Designing a helical minibinder against a Chloroflexota response regulator

This site on a response regulator from a Chloroflexota bacterium poses a problem of mixed chemistry. Its exposed prolines, alanines and leucines offer little to hydrogen-bond with, while the acidic side chains around them are costly to strip of water. A binder has to accommodate both.

The target sequence: MTTLLYVEDHPPARLLMQAIIAELTDCELITAESGAAARALLTQHTPDLYIIDLDLPDTDGLALAAALTQTHAAPVILVSAYAEAIQTDQFTHSDYVYLAKPLDPDDVAAAVRRALARH

The starting minibinder, 92 residues long: MKDKEKKAEFFFDKLKDFLRFLEEFYKEDGPLEYKKKKKENKDFISNARLLLKLFRRFKEKLNKEYNKQLLERFEKLEEQFEEVLEEFLKLQ

Backbone model:
């Protein structure tokens, strides 16, 4: 059973992701509303994939990705409202997958499959 | 078998949760707090439309003759969702 961790502070976005993963994948999803909540979840869970919103209330999403993967290595998908900024600055320096909001369900499912297939 | 029924109950729960969130968001605002959340209003609308699209996609997969009562429940909740969303859009 494949477990995904989605870090997102906006409740409607968390609900949408839960529906996408349940309908379009065989994965289970756990969610966190902040970087601190995500770190706490890693004490009891070992996710196979991280999906992290770059705009979090308590931390930079890229910094969170580095911290979570250092605790437990897994592939990362980054989510942003501004895809242009992500492509020019952060994705060129890392092996992370990226998604732009609004989150199209098919794009999300494809990104999850691609990220899991790499490792 | 029961996998379709479990997914349907999951979608019912998500739609109900989203409706509750929209109703609470609508009721909490004084004018100043409403203005602070204007950027989030576009995200709500986009997320609500995507969630409704996903529910309709799942509904189309259901066999009407096999799950008639379930389809009727989907249609009823879909109507409630659209009514609440339409009321929310009037605030825009």
């Amino acid at each position: 059973m494949t477990t995904l961790l989605y870090v997102e502070d906006h409740p409607p976005a968390r609900l949408l992701m839960q529906a996408i993963i349940a309908e379009l994948t065989d994965c289970e999803l756990i969610t966190a509303e902040s970087g601190a909540a995500a770190r706490a979840l890693l004490t009891q869970h070992t996710p196979d994939l991280y999906i992290i919103d770059l705009d979090l209330p308590d931390t930079d999403g890229l910094a969170l990705a580095a911290a979570l993967t250092q605790t437990h290595a897994a592939p990362v998908i980054l989510v942003s409202a501004y895809a242009e900024a992500i492509q020019t600055d952060q994705f060129t320096h890392s092996d992370y997958v990226y998604l732009a909001k609004p989150l199209d369900p098919d794009d999300v499912a494809a990104a999850v499959r691609r990220a899991l297939a790499r490792h | 078998m029961k996998d379709k029924e479990k997914k349907a109950e999951f979608f019912f729960d998500k739609l109900k949760d989203f409706l509750r969130f929209l109703e609470e968001f609508y009721k909490e605002d004084g004018p100043l707090e409403y203005k602070k959340k204007k950027k989030e209003n576009k995200d709500f609308i986009s997320n609500a439309r995507l969630l409704l699209k996903l529910f309709r996609r799942f509904k189309e997969k259901l066999n009407k003759e096999y799950n008639k009562q379930l389809l009727e429940r989907f249609e009823k909740l879909e109507e409630q969702f659209e009514e609440v969303l339409e009321e929310f859009l009037k605030l825009q």

The binder lays its first two helices against the target's first helix and neighboring loops. All structures and changes in binding described here are computed, and none is measured. Each round makes one or more swaps in the baseline, the best design so far, and swaps always refer to binder residues.

1. The D17I/D43L/L54A variant is predicted to underperform the baseline by a wide margin. Binder L54, on helix 2, sits among target A19, I20, E23, L24 and P105, while D17 rests on target L15 and D43 grazes target H10. The variant has no reliable placement on the target. Alanine probably leaves the leucine's space unfilled, though the three swaps cannot be separated.

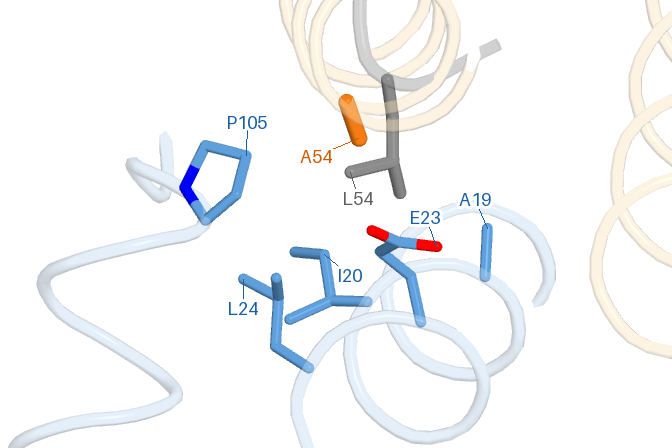
L54A beside target A19, I20, E23, L24 and P105, with the old side chain gray, the new one orange and target residues blue. Only one of the repeated predictions is pictured each time, with dashes for its possible hydrogen bonds; the text follows the consensus of the predictions, so the two can differ.

2. Predicted affinity following F10Q turns out far lower. The ring of binder F10, on helix 1, covers target Q18 and A22, and with glutamine there is no dependable bound model. This swap stands alone, so the loss belongs to position 10. A flexible amide is presumably a poor replacement for a broad nonpolar face over the alanine's methyl group.

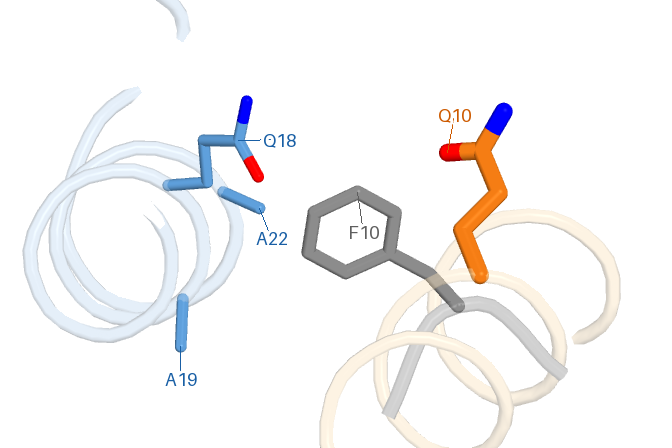
F10Q with target Q18, A19 and A22.

3. Introduced into the baseline, F11H/F44Y/F58L produces a loss in predicted binding. Binder F11 and F58 approach target E23 from separate helices, and F44 lies against target H10 and P12. The swaps make two rings more polar and remove the third, but the variant's position is too uncertain to say which matters.

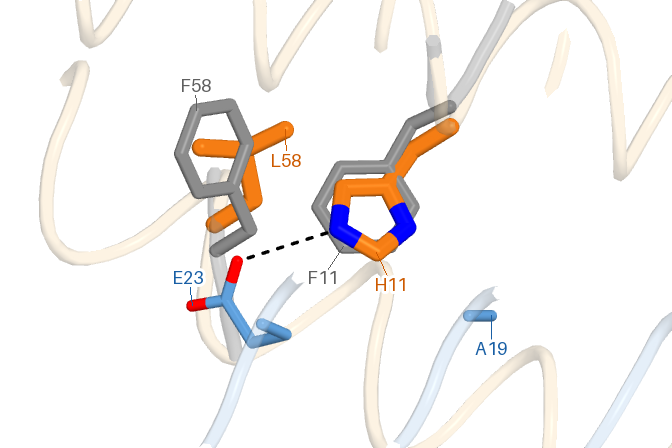
F11H and F58L near target A19 and E23.

4. All told, the K7R/K14R/F18V variant is expected to bind more weakly. In the baseline, binder K7 hydrogen-bonds to the backbone of target A22, K14 to target Q18, and F18 covers target P12 and L15. Arginine preserves both charges, so the smaller valine is a reasonable suspect, although no trustworthy complex is available to check this.

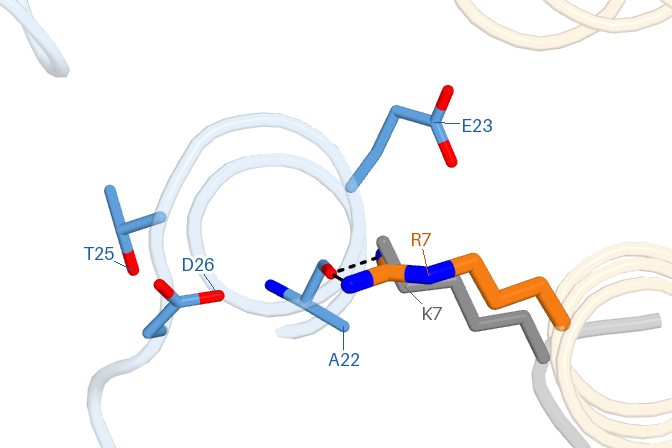
K7R with target A22, E23, T25 and D26.

5. If K7W is introduced, binding is predicted to weaken sharply. Tryptophan replaces the slender, charged side chain that reaches the backbone of target A22, and the binder finds no convincing seat. With target E23 and D26 nearby, both lost charge and added bulk may count.

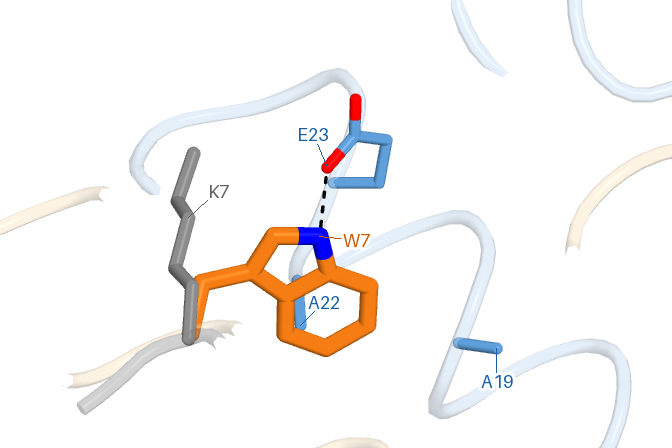
K7W beside target A19, A22 and E23.

6. The K14E/E40A/L54F set falls far short of the baseline in predicted binding. It reverses the charge next to target Q18, gives up a glancing contact with target H10, and puts a rigid ring where leucine fits against target I20, L24 and P105. The new contacts are uncertain. Together with round 1, this suggests that position 54 prefers leucine's size, though neither round isolates it.

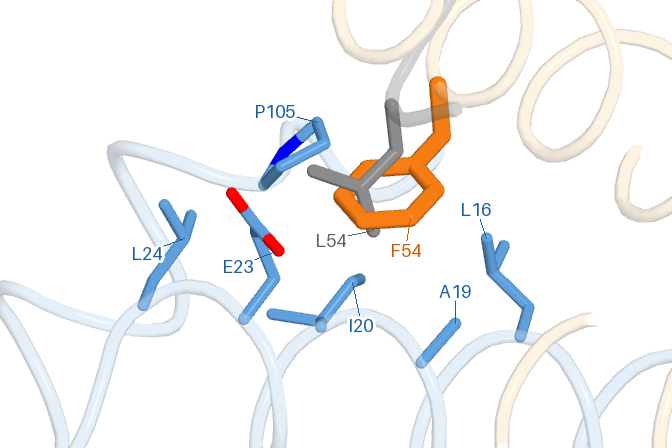
L54F among target L16, A19, I20, E23, L24 and P105.

7. Computed affinity following F11A/N47L/L50A turns out lower. Beforehand, binder F11 touches target E23, N47 meets target P12 and L16, and L50 spans target L16, P102 and L103. Alanine at 50 would probably break that link between the target's helix and loop, but the variant cannot be placed with confidence and the cause stays open.

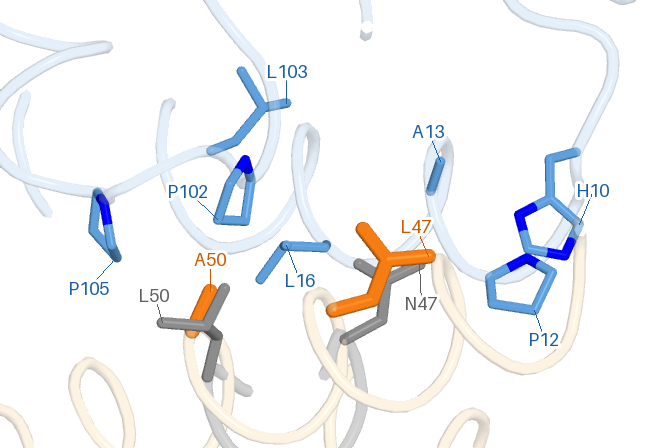
N47L and L50A with target P12, A13, L16, P102 and L103.

8. Introduced into the baseline, E40Y/F44Y/L51E produces a large loss in predicted binding. Binder E40 and F44 sit by target H10, and L51 lightly brushes target L16 and A19. No clear binding mode emerges for the variant. A carboxylate beside those nonpolar residues is a plausible liability, though the tyrosines may contribute.

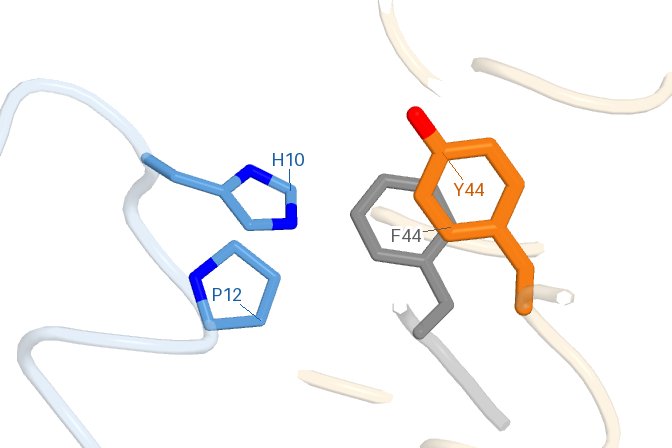
F44Y near target H10 and P12, with the variant laid onto the earlier design's pose.

9. All told, the D17Q/F21L/S46D variant is predicted to bind more strongly, and it becomes the baseline. Binder Q17 keeps the contact with target L15, L21 keeps target P11 and P12, and D46 settles against target P102, which serine only skims. Elsewhere, binder L51 closes on target L16 and R57 on target L24. Removing a charge beside a leucine and seating helix 2 more snugly could both help.

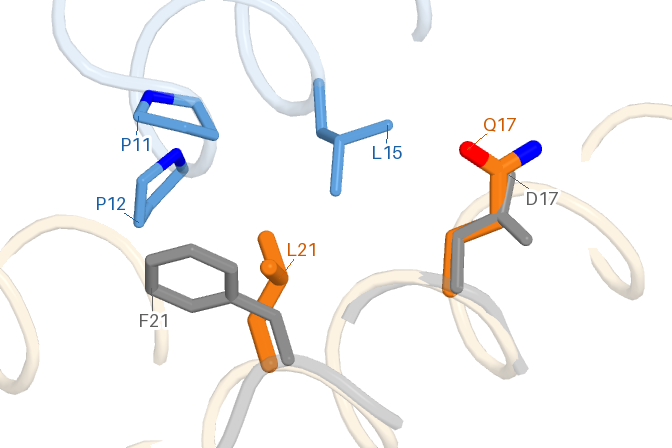
F21L and D17Q with target P11, P12 and L15.

10. If F11I/L21S/L50Q is introduced, binding is expected to weaken. Binder I11 retains target E23 but loses A19. S21 lets go of target P11 and P12 and only grazes L15, while Q50 holds target L16 and L103 but loses P102. Each swap surrenders nonpolar contact, so the cost may well be shared.

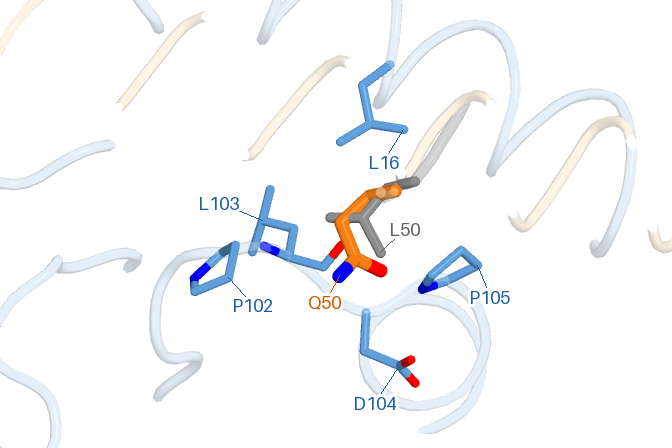
L50Q beside target L16, P102, L103, D104 and P105.

11. The L51N swap is predicted to underperform the baseline badly. Asparagine still touches target L16, but binder N47 loses its contact with that leucine, and target E23 loses both a salt bridge from binder K7 and packing from L54. As with glutamate in round 8, a polar group seems ill suited here, and its effect appears to spread along the interface.

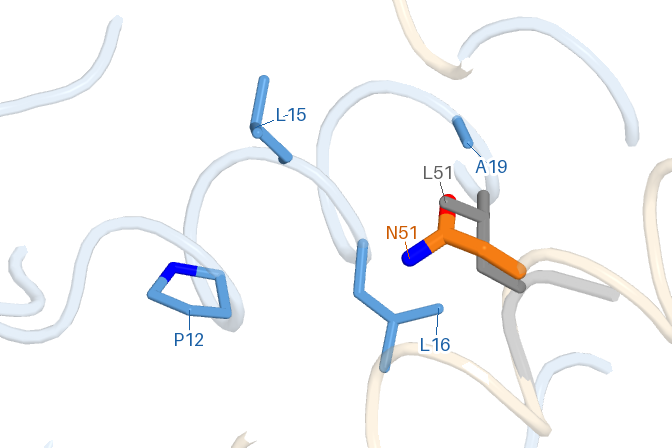
L51N with target P12, L15, L16 and A19.

12. Modelled affinity following F11Y/F18W/D46I turns out lower. Binder Y11 gains a hydrogen bond to target E23 but leaves A19, W18 keeps target L15 but leaves P12, and I46 stays on target P102. Binder L50 also comes away from target P102 and L103, and L51 from target L16. The new hydrogen bond apparently cannot repay the lost packing.

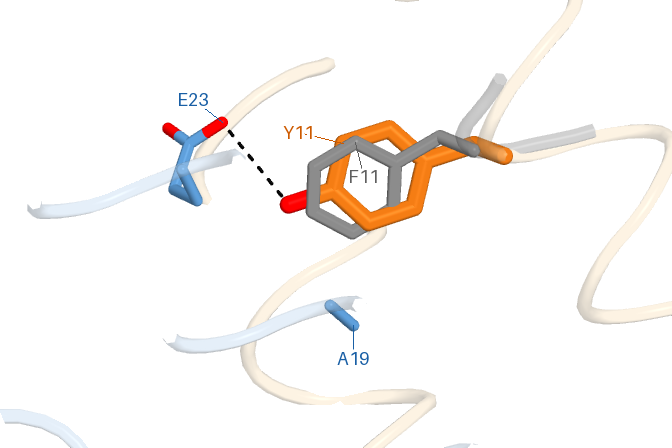
F11Y beside target A19 and E23.

13. Introduced into the baseline, F11E produces a loss in computed binding. A neutral ring lying against target A19 and E23 gives way to a carboxylate close to that of E23. Repulsion between the two acids is the simplest reading.

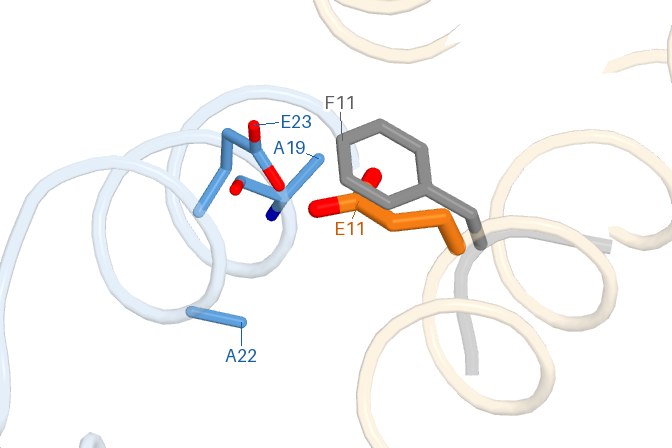
F11E with target A19, A22 and E23.

14. All told, the L51P/R57H/N67D variant is expected to bind more strongly, and all three swaps carry forward. Binder P51 stays on target L16. H57 keeps target L24 and replaces arginine's salt bridge to target D106 with a hydrogen bond, while loop position 67 makes no lasting contact either way. Binder K7 shifts from target E23 to D26, and K14 loses its hydrogen bond to target Q18. Meanwhile binder L15 gains target A19, and binder F18 gains target L16. Proline usually strains a helix, so a favorable reseating is conceivable, but no single swap can take the credit.

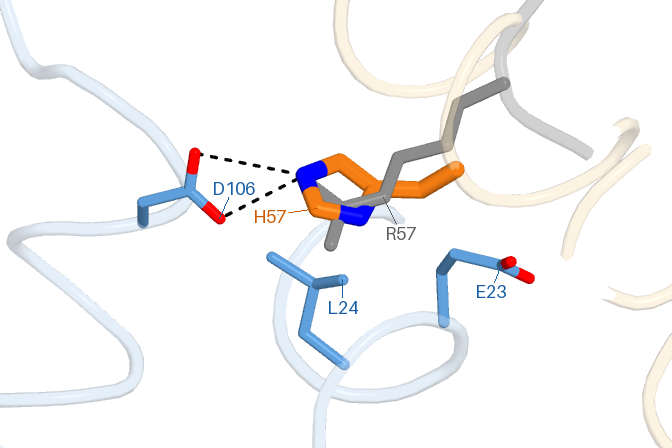
R57H near target E23, L24 and D106.

15. If D43K is introduced, binding is predicted to improve, and this becomes the baseline. The aspartate pairs with target K101, whereas the lysine forms a salt bridge with target D9 and lies along H10. With target E8 and D55 also nearby, a positive charge probably suits this largely acidic patch better. The gain comes even though binder L54 loses touch with target L24.

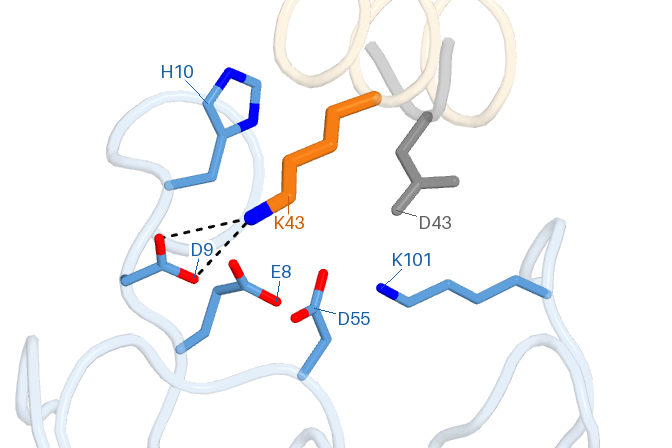
D43K among target E8, D9, H10, D55 and K101.

16. The H57K swap underperforms the baseline in predicted binding. Lysine keeps target L24 and forms a salt bridge with target D106, and binder K7 gains a hydrogen bond to the backbone of target A22. However, binder K53 leaves target D104, L54 leaves target A19, and F58 loses a backbone hydrogen bond to target E23. Those losses seem to outweigh an ion pair, which is often worth little when exposed to water.

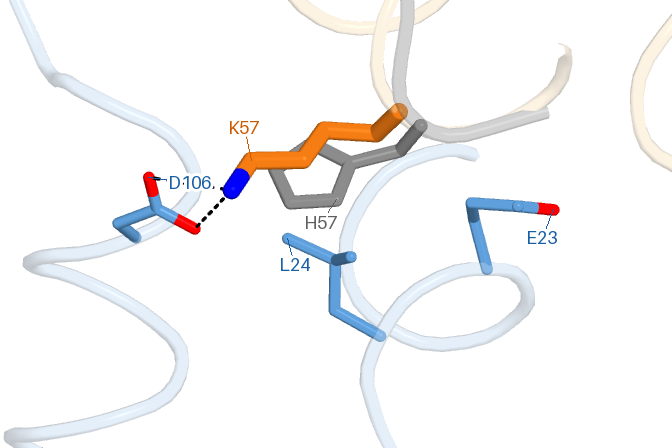
H57K with target E23, L24 and D106.

17. Predicted affinity following F11A/N47L/F58I turns out higher, and the swaps are kept. Binder L47 covers target P12, A13 and L16, where asparagine reaches only L16. A11 nearly withdraws from target A19 and E23, and I58 stays on target E23 without the backbone hydrogen bond. Binder K7 gains target A22 and the backbone of T25, and K14 gains target L15, while binder L15 leaves target A19. Fuller nonpolar coverage at 47 is an attractive explanation, though not isolated. F11A/N47L also appears in round 7, which points to L50A or the different background for that loss.

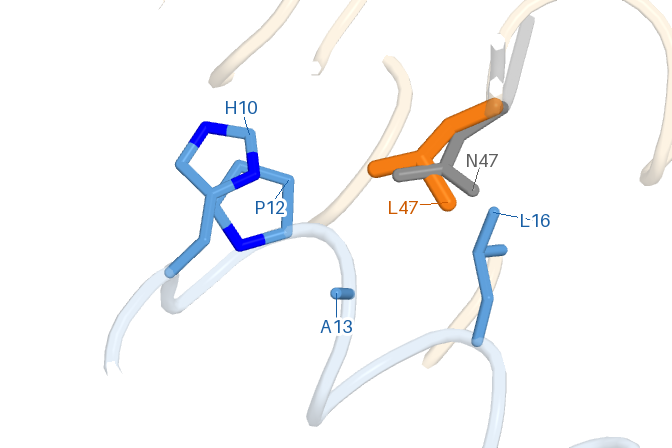
N47L beside target H10, P12, A13 and L16.

The round 17 design is the best overall, with a confidently modelled interface and predicted binding far better than at the start. It carries F11A/D17Q/F21L/D43K/S46D/N47L/L51P/R57H/F58I/N67D.

Its sequence: MKDKEKKAEFAFDKLKQFLRLLEEFYKEDGPLEYKKKKKENKKFIDLARLPLKLFRHIKEKLNKEYDKQLLERFEKLEEQFEEVLEEFLKLQ

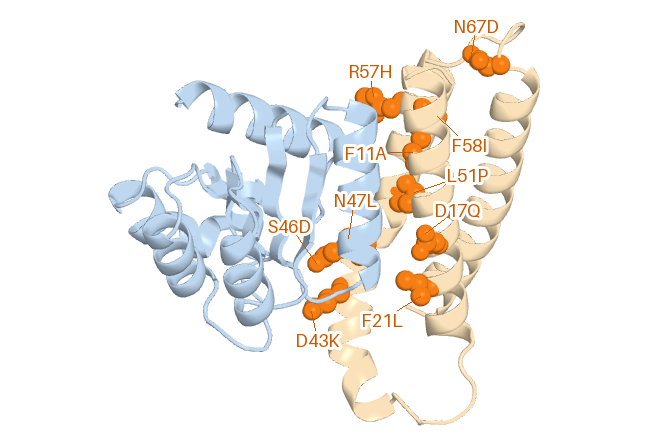
The whole final complex, with the target pale blue, the binder pale orange and the side chains that differ from the start as orange spheres.

The predictions favor a nonpolar center. On helix 2, binder L47, L50, P51 and L54 cover target P12, A13, L16, I20, L103 and P105, with F44 alongside on target H10 and P12. On helix 1, binder F10 covers target Q18 and A22, F18 and L21 gather around target P12, and a neutral Q17 meets target L15. Single swaps support nonpolar side chains at 10 and 51, while the other preferences rest on combined swaps.

At the rim, the predictions favor lysines facing the target's acids: binder K7 with target D26, K39 with D55, K43 with D9, K53 with D104 and K61 with E23. Position 57 is an exception, where histidine is preferred to lysine, and position 11 can be as small as alanine. The models argue against polar side chains at 10 or 51, tryptophan at 7 and an acid at 11, and less directly against shrinking 50 or resizing 54. They also disfavor gaining a hydrogen bond or salt bridge at the price of several neighboring contacts.